Q: The target is a helicase associated domain-containing protein from an unclassified Streptomyces.

Target sequence: MAGTLEAGRVGDLEKLGMVWSEQDASWADGIAVAKEYTAVHGHFLPPTTAVWDGHPNGVWAKNARAAARRAAANKELRAAGRPVPSAAGAMTDARRDEVDAIAPGWCPVWDTGWQRCLRLVQSHVQAGGSLPEAAGDVVVQGEDLGRWVTAQRYGWE

Starting minibinder: SKEEKIAREAFKEIEALFKTEEDKELLKRFYEKRKKRAGESFRDVMKAQLLAFLDALEVISKR

Predicted structure:
Amino acid sequence: MAGTLEAGRVGDLEKLGMVWSEQDASWADGIAVAKEYTAVHGHFLPPTTAVWDGHPNGVWAKNARAAARRAAANKELRAAGRPVPSAAGAMTDARRDEVDAIAPGWCPVWDTGWQRCLRLVQSHVQAGGSLPEAAGDVVVQGEDLGRWVTAQRYGWE
Amino acid sequence: SKEEKIAREAFKEIEALFKTEEDKELLKRFYEKRKKRAGESFRDVMKAQLLAFLDALEVISKR
């Protein structure tokens, strides 16, 4: 009787420990991929569809940004003395620090696609390139920077 | 407002892409110029920031 209950509780605890370990291992895998991606691309703003080294790092980054934004919103509520609706899905400070150390600016307050193109154009110019002026002029990491620059300038002026 | 906060933080993020105080000041000058011609909506403010960014990069690219 007691041995059976203890064996069942050991199994339940092992499942819970495995789940926590799998979550930590999954995070560690995502971080390792983020480091490699950033080293190659110069930013950690992958498109949502990106897959790097067999990992869906675009979706991972999108989910990480959502968790970071939830954590920031919860901090604002606490600072205002208001109830925090849930801590579930909010990024911990330790995890935020890990991603920040890889690539400051990975979680922009505005459109990530615009931020990516801004970074790519800035990097192109910093490397000695001219500002792209036409579609097809400069294609970097699958982004047509000339088309993007023209779309911003032409569509607003 | 929430949109005004977002716009201020977005400009800080754009500004951080520029390495020197000279280049940050160039960005700010272009933004003030663009802002005079822009509407006051959030979309108009964000457009002014993007255009100022491109203006500054164009000057820098010719150095």
């Amino acid at each position: 009787m007691a041995g059976t209950l203890e064996a069942g509780r050991v199994g339940d605890l092992e499942k819970l420990g495995m789940v926590w370990s799998e979550q930590d291992a999954s995070w560690a895998d995502g971080i390792a991929v983020a480091k490699e991606y950033t080293a190659v691309h110069g930013h950690f703003l992958p498109p949502t569809t990106a897959v790097w080294d067999g990992h869906p790092n675009g979706v991972w980054a999108k989910n990480a940004r959502a968790a970071a934004r939830r954590a920031a919103a919860n901090k604002e509520l606490r600072a205002a003395g208001r109830p925090v609706p849930s801590a579930a899905g909010a990024m911990t400070d330790a995890r935020r620090d890990e991603v920040d150390a890889i690539a400051p600016g990975w979680c922009p307050v505005w459109d990530t696609g615009w931020q990516r193109c801004l970074r790519l154009v800035q990097s192109h110019v910093q490397a000695g390139g001219s500002l792209p002026e036409a579609a097809g002029d400069v294609v970097v990491q699958g982004e047509d920077l000339g088309r993007w620059v023209t779309a911003q300038r032409y569509g607003w002026e | 407002s929430k949109e005004e906060k977002i716009a201020r933080e977005a400009f800080k993020e754009i500004e951080a892409l520029f390495k020197t105080e000279e280049d940050k000041e160039l960005l700010k000058r272009f933004y003030e110029k663009r802002k005079k011609r822009a509407g006051e909506s959030f979309r108009d403010v964000m457009k002014a920031q993007l255009l100022a960014f491109l203006d500054a990069l164009e000057v820098i690219s010719k150095r």

A: All structures and outcomes here are computed, and none is measured.

Q: What happens when the binder's first helix takes alanine 10 to lysine and glutamate 13 to methionine?

A: Ala10 touches target Trp110, while Glu13 lies against Pro108 and Val109 in the same target loop and hydrogen bonds to the Val109 backbone. The pair is predicted to be neutral, so the start remains the working design. Lys10 reaches Trp110 and Trp114, and Met13 trades the old contacts for Trp110, Gln115 and Leu118. New packing may offset the lost hydrogen bond.

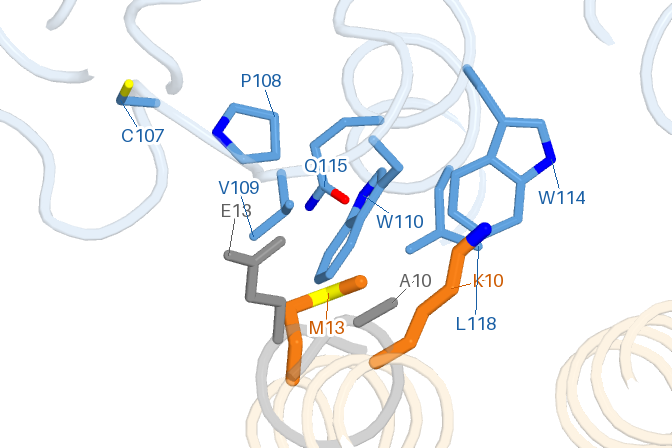
Alanine 10 to lysine and glutamate 13 to methionine near Val109, Trp110 and Trp114, with old side chains gray, new ones orange and target residues blue. Dashes in these pictures mark polar contacts in a single prediction; the discussion ignores those that don't recur across predictions.

Q: What about leucine 17 to lysine, further along that helix?

A: Leu17 rests on target Leu118, Arg119 and Gln122, and its backbone hydrogen bonds to Gln122. Predicted affinity decreases sharply. Lys17 keeps only the Gln122 contacts, probably because a positive charge suits neither greasy Leu118 nor positive Arg119.

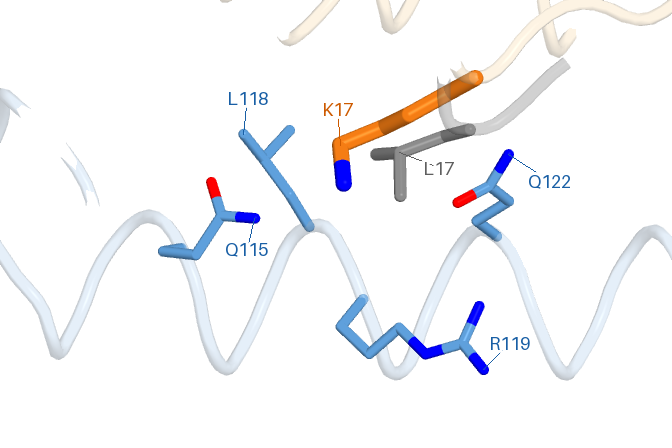
Leucine 17 to lysine beside target Leu118, Arg119 and Gln122.

Q: And glutamate 13 to arginine with arginine 34 to glycine?

A: Glu13 holds the target loop at Val109; Arg34, in the binder's second helix, has no lasting target contact. The variant is much less likely to bind, by the model. Arg13 moves to target Gly105 and Trp110, losing the hydrogen bond, and Gly34 contacts nothing on the target. Glycine could also loosen its helix, so either replacement may be responsible.

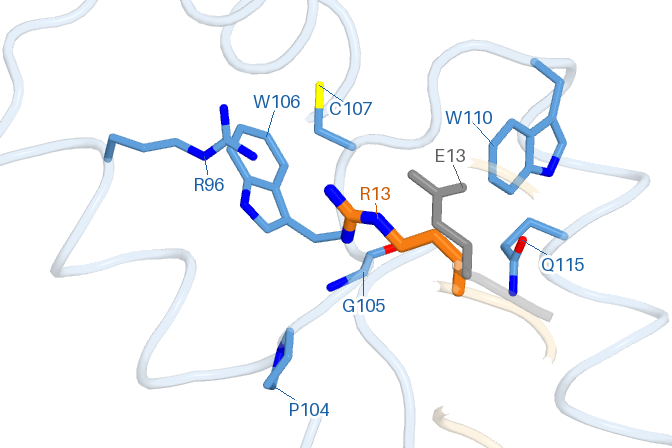
Glutamate 13 to arginine near target Gly105 and Trp110.

Q: How does alanine 10 to glutamine fare with aspartate 55 to arginine?

A: Ala10 sits against target Trp110, and Asp55, in the third helix, makes no regular target contact. The modelled interface deteriorates greatly. The binder shifts: Gln10 hydrogen bonds to target Gln115 and Gln122 and touches Arg119, while Arg55 only grazes Trp156. The new bonds apparently fail to repay the lost contacts with Pro108 and Val109.

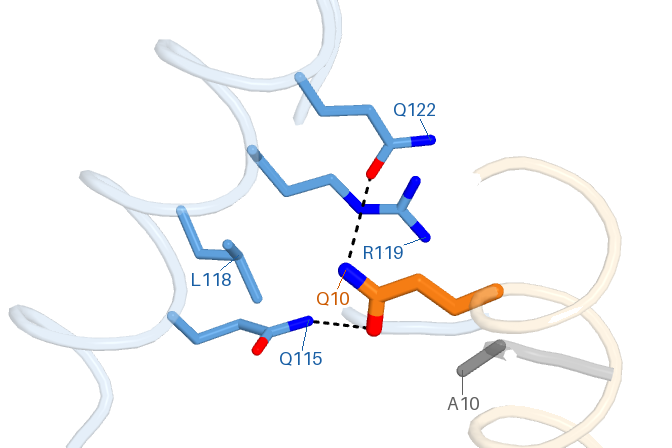
Alanine 10 to glutamine near target Gln115, Arg119 and Gln122, with the old binder laid onto the new pose.

Q: What of leucine 54 to glutamine and leucine 57 to tyrosine, both in the third helix?

A: Leu54 contacts target Val149 and Arg153; Leu57 nestles among Val121, Gln122, Val125 and Leu131. The pair is computed to be highly unfavorable, and the binder cannot be placed reliably. Added polarity and bulk plausibly disrupt this largely hydrophobic patch.

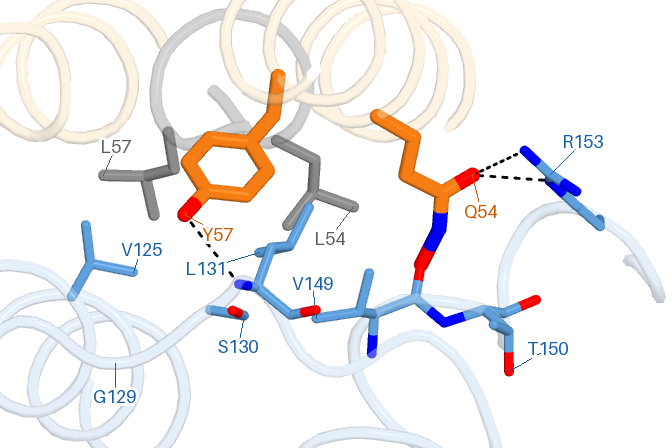
Leucine 54 to glutamine and leucine 57 to tyrosine near target Val125, Leu131, Val149 and Arg153.

Q: And phenylalanine 53 to lysine with leucine 54 to tyrosine?

A: Phe53 lies on target Leu118 and Gln122, and Leu54 on Val149 and Arg153. This is predicted to be strongly deleterious, with no trustworthy binding arrangement. Burying a charge at 53 or crowding in a ring at 54 could each explain it.

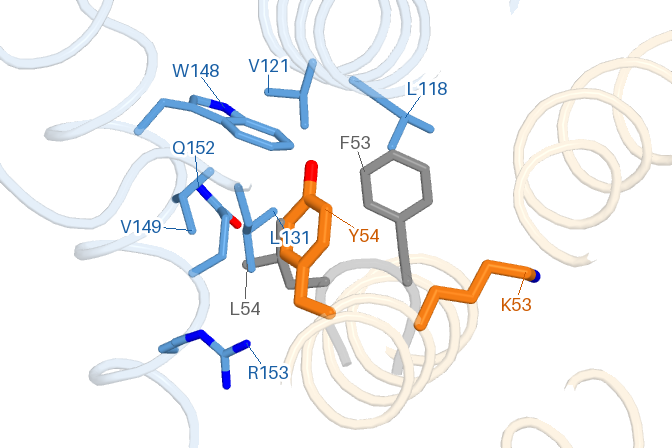
Phenylalanine 53 to lysine and leucine 54 to tyrosine near target Leu118, Val149 and Arg153.

Q: What comes of lysine 19 to leucine with aspartate 44 to glutamate?

A: Lys19, in a binder loop, touches target Gln126; Asp44, in the third helix, has no stable target partner. Predicted affinity increases, and both replacements enter the working design. Leu19 still touches Gln126 and Glu44 remains unengaged, so the contacts do not explain the gain. Glutamate's greater preference for helices might contribute.

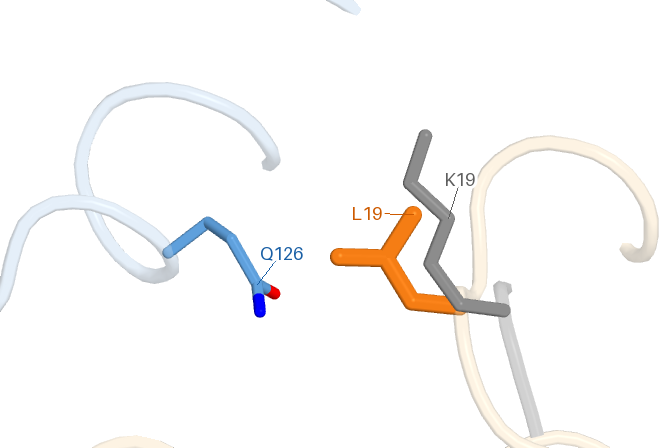
Lysine 19 to leucine beside target Gln126.

Q: How about methionine 46 to leucine and leucine 50 to valine?

A: In the working design's third helix, Met46 meets target Trp110, Trp114 and Trp156, while Leu50 meets Trp114, Trp148, Gln152 and Trp156. The modelled interface holds about level, and neither replacement is kept. Leu46 loses Trp114, and Val50 retains only Trp114 and Gln152. Binder Phe53 gains Trp148, which may compensate.

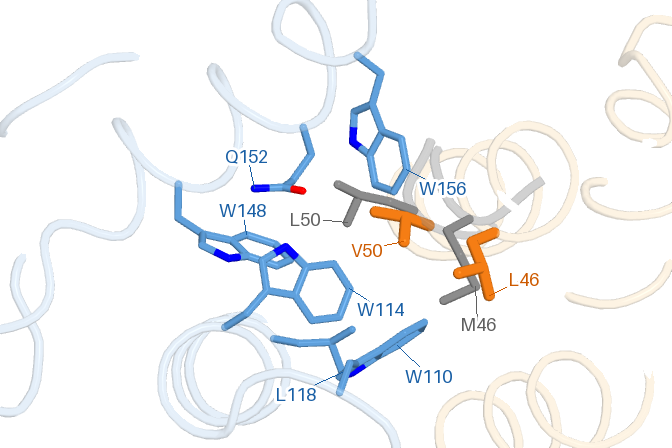
Methionine 46 to leucine and leucine 50 to valine among target Trp110, Trp114, Trp148 and Trp156.

Q: What about glutamate 9 to glutamine with leucine 19 to tyrosine?

A: Glu9, in the first helix, touches target Val109, and Leu19 touches Gln126. The variant is more likely to bind, by the model, and becomes the working design. Both new residues keep those partners, while binder Phe53 gains target Val121 and Leu57 gains Leu131. The third helix may be seated better, despite losing the salt bridge from its Glu58 to target Arg153. Neither replacement can be credited alone.

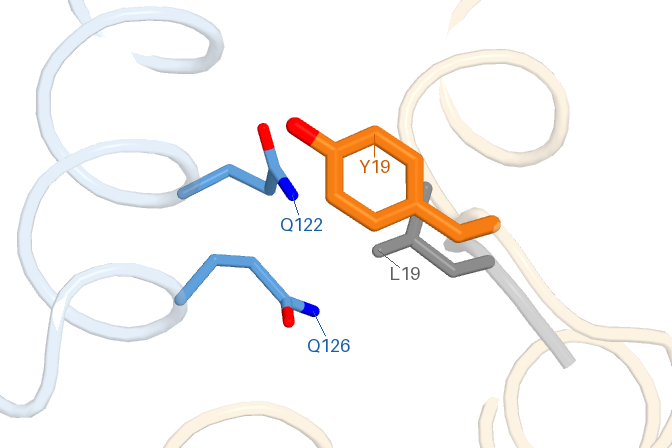
Leucine 19 to tyrosine near target Gln122 and Gln126.

Q: And leucine 17 to methionine with phenylalanine 53 to histidine?

A: Leu17 lies against target Leu118 and Arg119, with its backbone bonded to Gln122; Phe53 covers Leu118, Val121 and Gln122. The modelled interface deteriorates severely. Met17 just brushes Arg119, His53 keeps only Leu118, and binder Glu13 lets go of the target loop. A flexible chain and a smaller polar ring seem to fill this surface poorly.

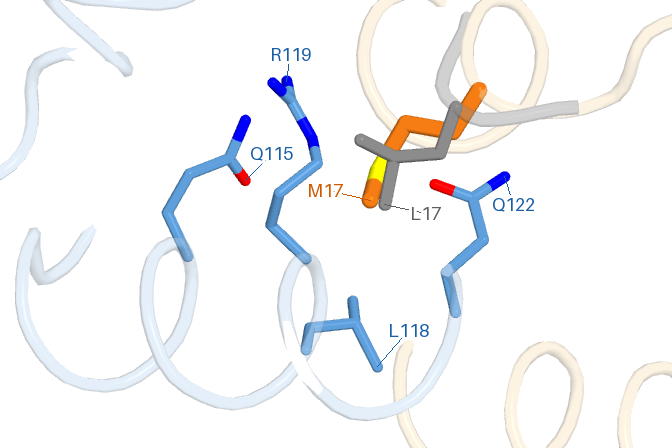
Leucine 17 to methionine near target Leu118, Arg119 and Gln122.

Q: What do glutamine 9 to methionine and arginine 43 to methionine do?

A: Gln9 touches target Val109. Arg43, in the third helix, contacts Trp156 and Glu157 and hydrogen bonds to the Trp156 backbone. Predicted affinity is essentially unchanged, so the working design stands. Met9 keeps Val109, and Met43 lies against Trp110 and Trp156, perhaps making up for the hydrogen bond with hydrophobic contact.

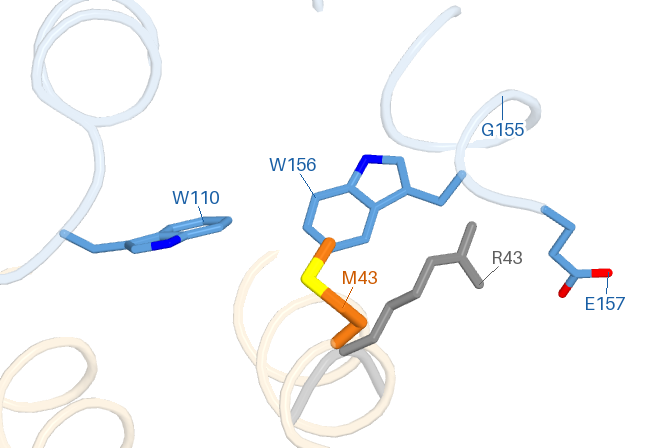
Arginine 43 to methionine near target Trp110, Trp156 and Glu157.

Q: What does glutamate 13 to arginine do by itself?

A: Glu13 still contacts target Pro108 and Val109 and bonds to the Val109 backbone. The replacement is computed to be very unfavorable. Arg13 touches only Trp110, and binder Gln9 loses Val109. Arginine likely cannot take over glutamate's role as a hydrogen bond acceptor, and it lacks the broader packing that methionine finds here.

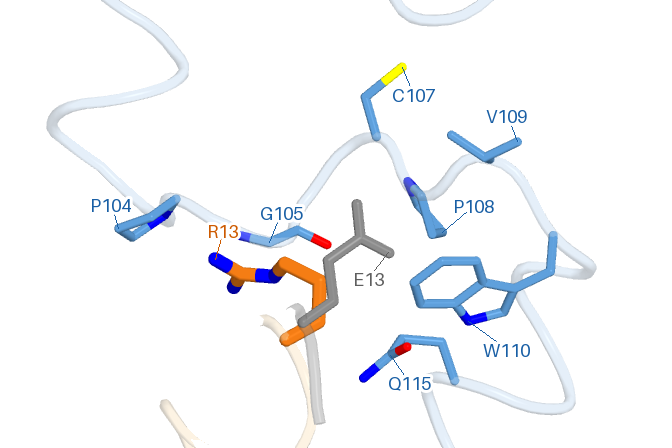
Glutamate 13 to arginine near target Pro108, Val109 and Trp110.

Q: And isoleucine 14 to methionine with leucine 54 to histidine?

A: Ile14, in the first helix, contacts target Trp114 and Leu118; Leu54 contacts Val149 and Arg153. The variant is far less likely to bind, by the model, which finds no dependable placement. Glutamine, tyrosine and histidine at 54 all share this result, suggesting a need for an aliphatic side chain, although each comes with a second replacement.

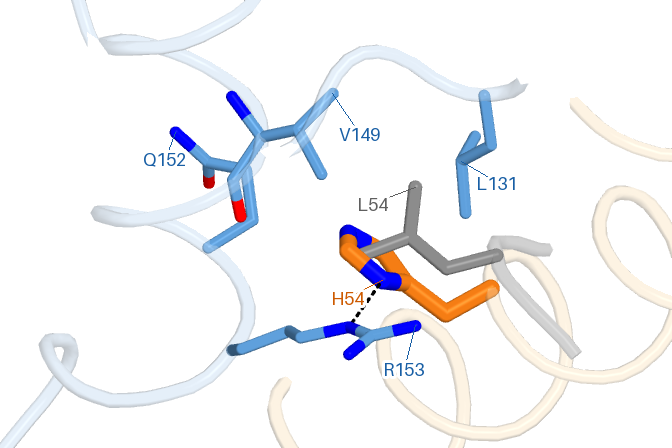
Leucine 54 to histidine near target Val149 and Arg153.

Q: What does leucine 50 to valine do by itself?

A: Leu50 now touches target Trp114, Trp148 and Gln152. The replacement is predicted to be beneficial and joins the working design. Val50 keeps those partners and adds Trp156, so its compact shape may let the tryptophans settle more closely. The earlier neutral result could reflect either the accompanying Leu46 or the different residues at 9 and 19.

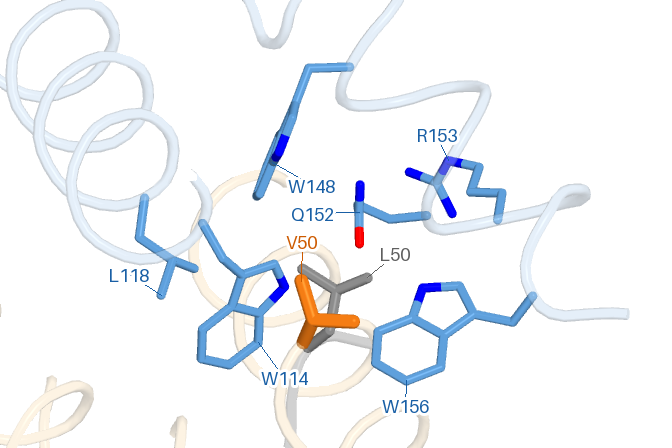
Leucine 50 to valine among target Trp114, Trp148, Gln152 and Trp156.

Q: How about phenylalanine 53 to leucine with isoleucine 60 to valine?

A: Phe53 spans target Leu118, Val121 and Gln122, while Ile60, late in the third helix, touches Val125. Predicted affinity decreases. Val60 keeps Val125, but Leu53 contacts Trp114 and Leu118, giving up Val121 and Gln122. The missing ring is a plausible cause, though Val60 may contribute.

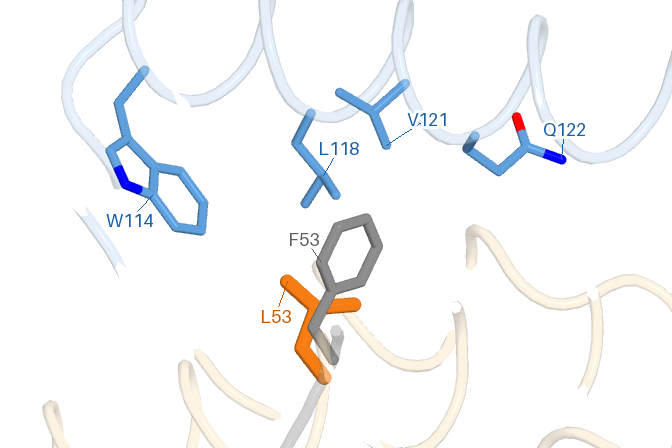
Phenylalanine 53 to leucine near target Trp114, Leu118, Val121 and Gln122.

Q: And phenylalanine 53 to methionine?

A: The starting point is the same ring on target Leu118, Val121 and Gln122. The modelled interface deteriorates markedly. Met53 keeps Leu118 and reaches Trp148 but abandons the other two, and binder Leu57 loses target Leu131. Hydrophobicity alone appears insufficient; the broad, flat shape probably matters.

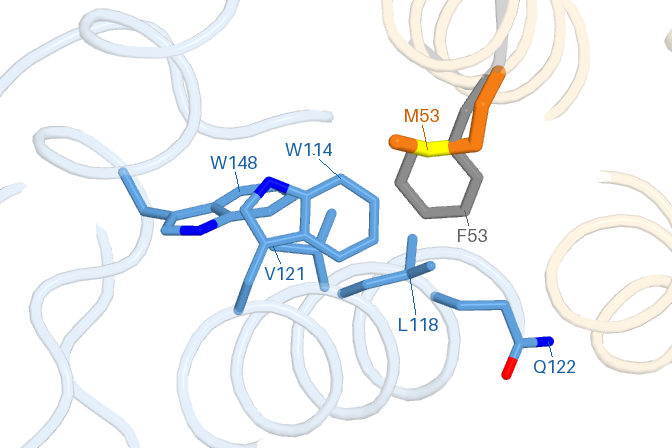
Phenylalanine 53 to methionine near target Leu118, Val121, Gln122 and Trp148.

Q: What about leucine 51 to isoleucine with phenylalanine 53 to isoleucine?

A: Leu51 leans on target Arg153, and Phe53 on Leu118, Val121 and Gln122. The pair is predicted to be highly deleterious. Ile51 makes only faint contact with Gln152 and Arg153, Ile53 keeps just Leu118, and binder Leu57 loses target Val121. Isoleucine, branching close to the backbone, seems to lack the reach for either site.

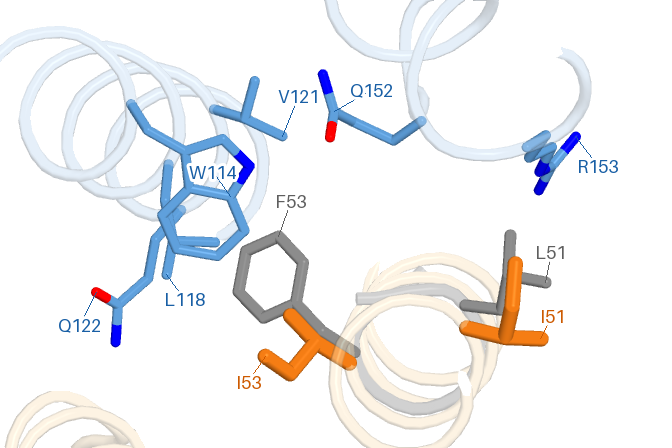
Leucine 51 to isoleucine and phenylalanine 53 to isoleucine near target Leu118, Val121 and Arg153.

Q: Which design is best overall?

A: The working design with Gln9, Tyr19, Glu44 and Val50 is much more likely to bind than the start, by the model. Its interface is predicted with confidence, and Tyr19 now also hydrogen bonds to target Gln122.

Final sequence: SKEEKIARQAFKEIEALFYTEEDKELLKRFYEKRKKRAGESFREVMKAQVLAFLDALEVISKR

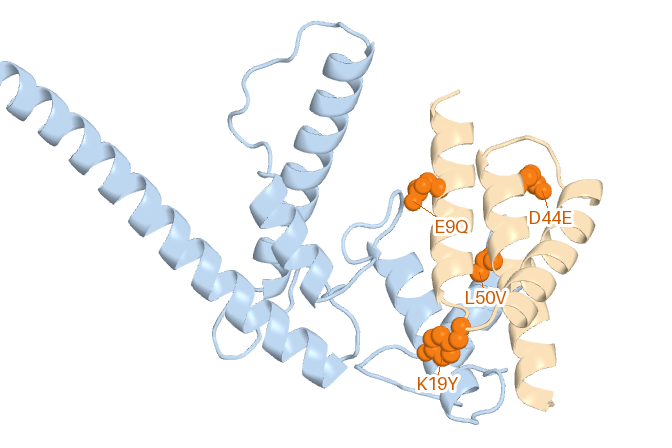
The final complex, with the target pale blue, the binder pale orange and side chains that differ from the start as orange spheres.

Q: What does this target want from a binder?

A: The predictions favor a hydrophobic face on the binder's third helix: compact Val50 among target Trp114, Trp148 and Trp156, aromatic Phe53 across Leu118, Val121 and Gln122, and leucines at 54 and 57 against Val149 and Val125, respectively. The evidence for those leucines comes only from paired replacements.

On the first helix, they favor Leu17 beside target Leu118 and Arg119, and Glu13 bonded to the Val109 backbone, although Met13 is tolerated together with Lys10. Tyr19 with Gln9 is favorable, and positions 9 and 43 accept a pair of methionines.

They disfavor arginine at 13, lysine at 17 and giving up phenylalanine at 53, as well as variants that put polar or aromatic side chains at 54.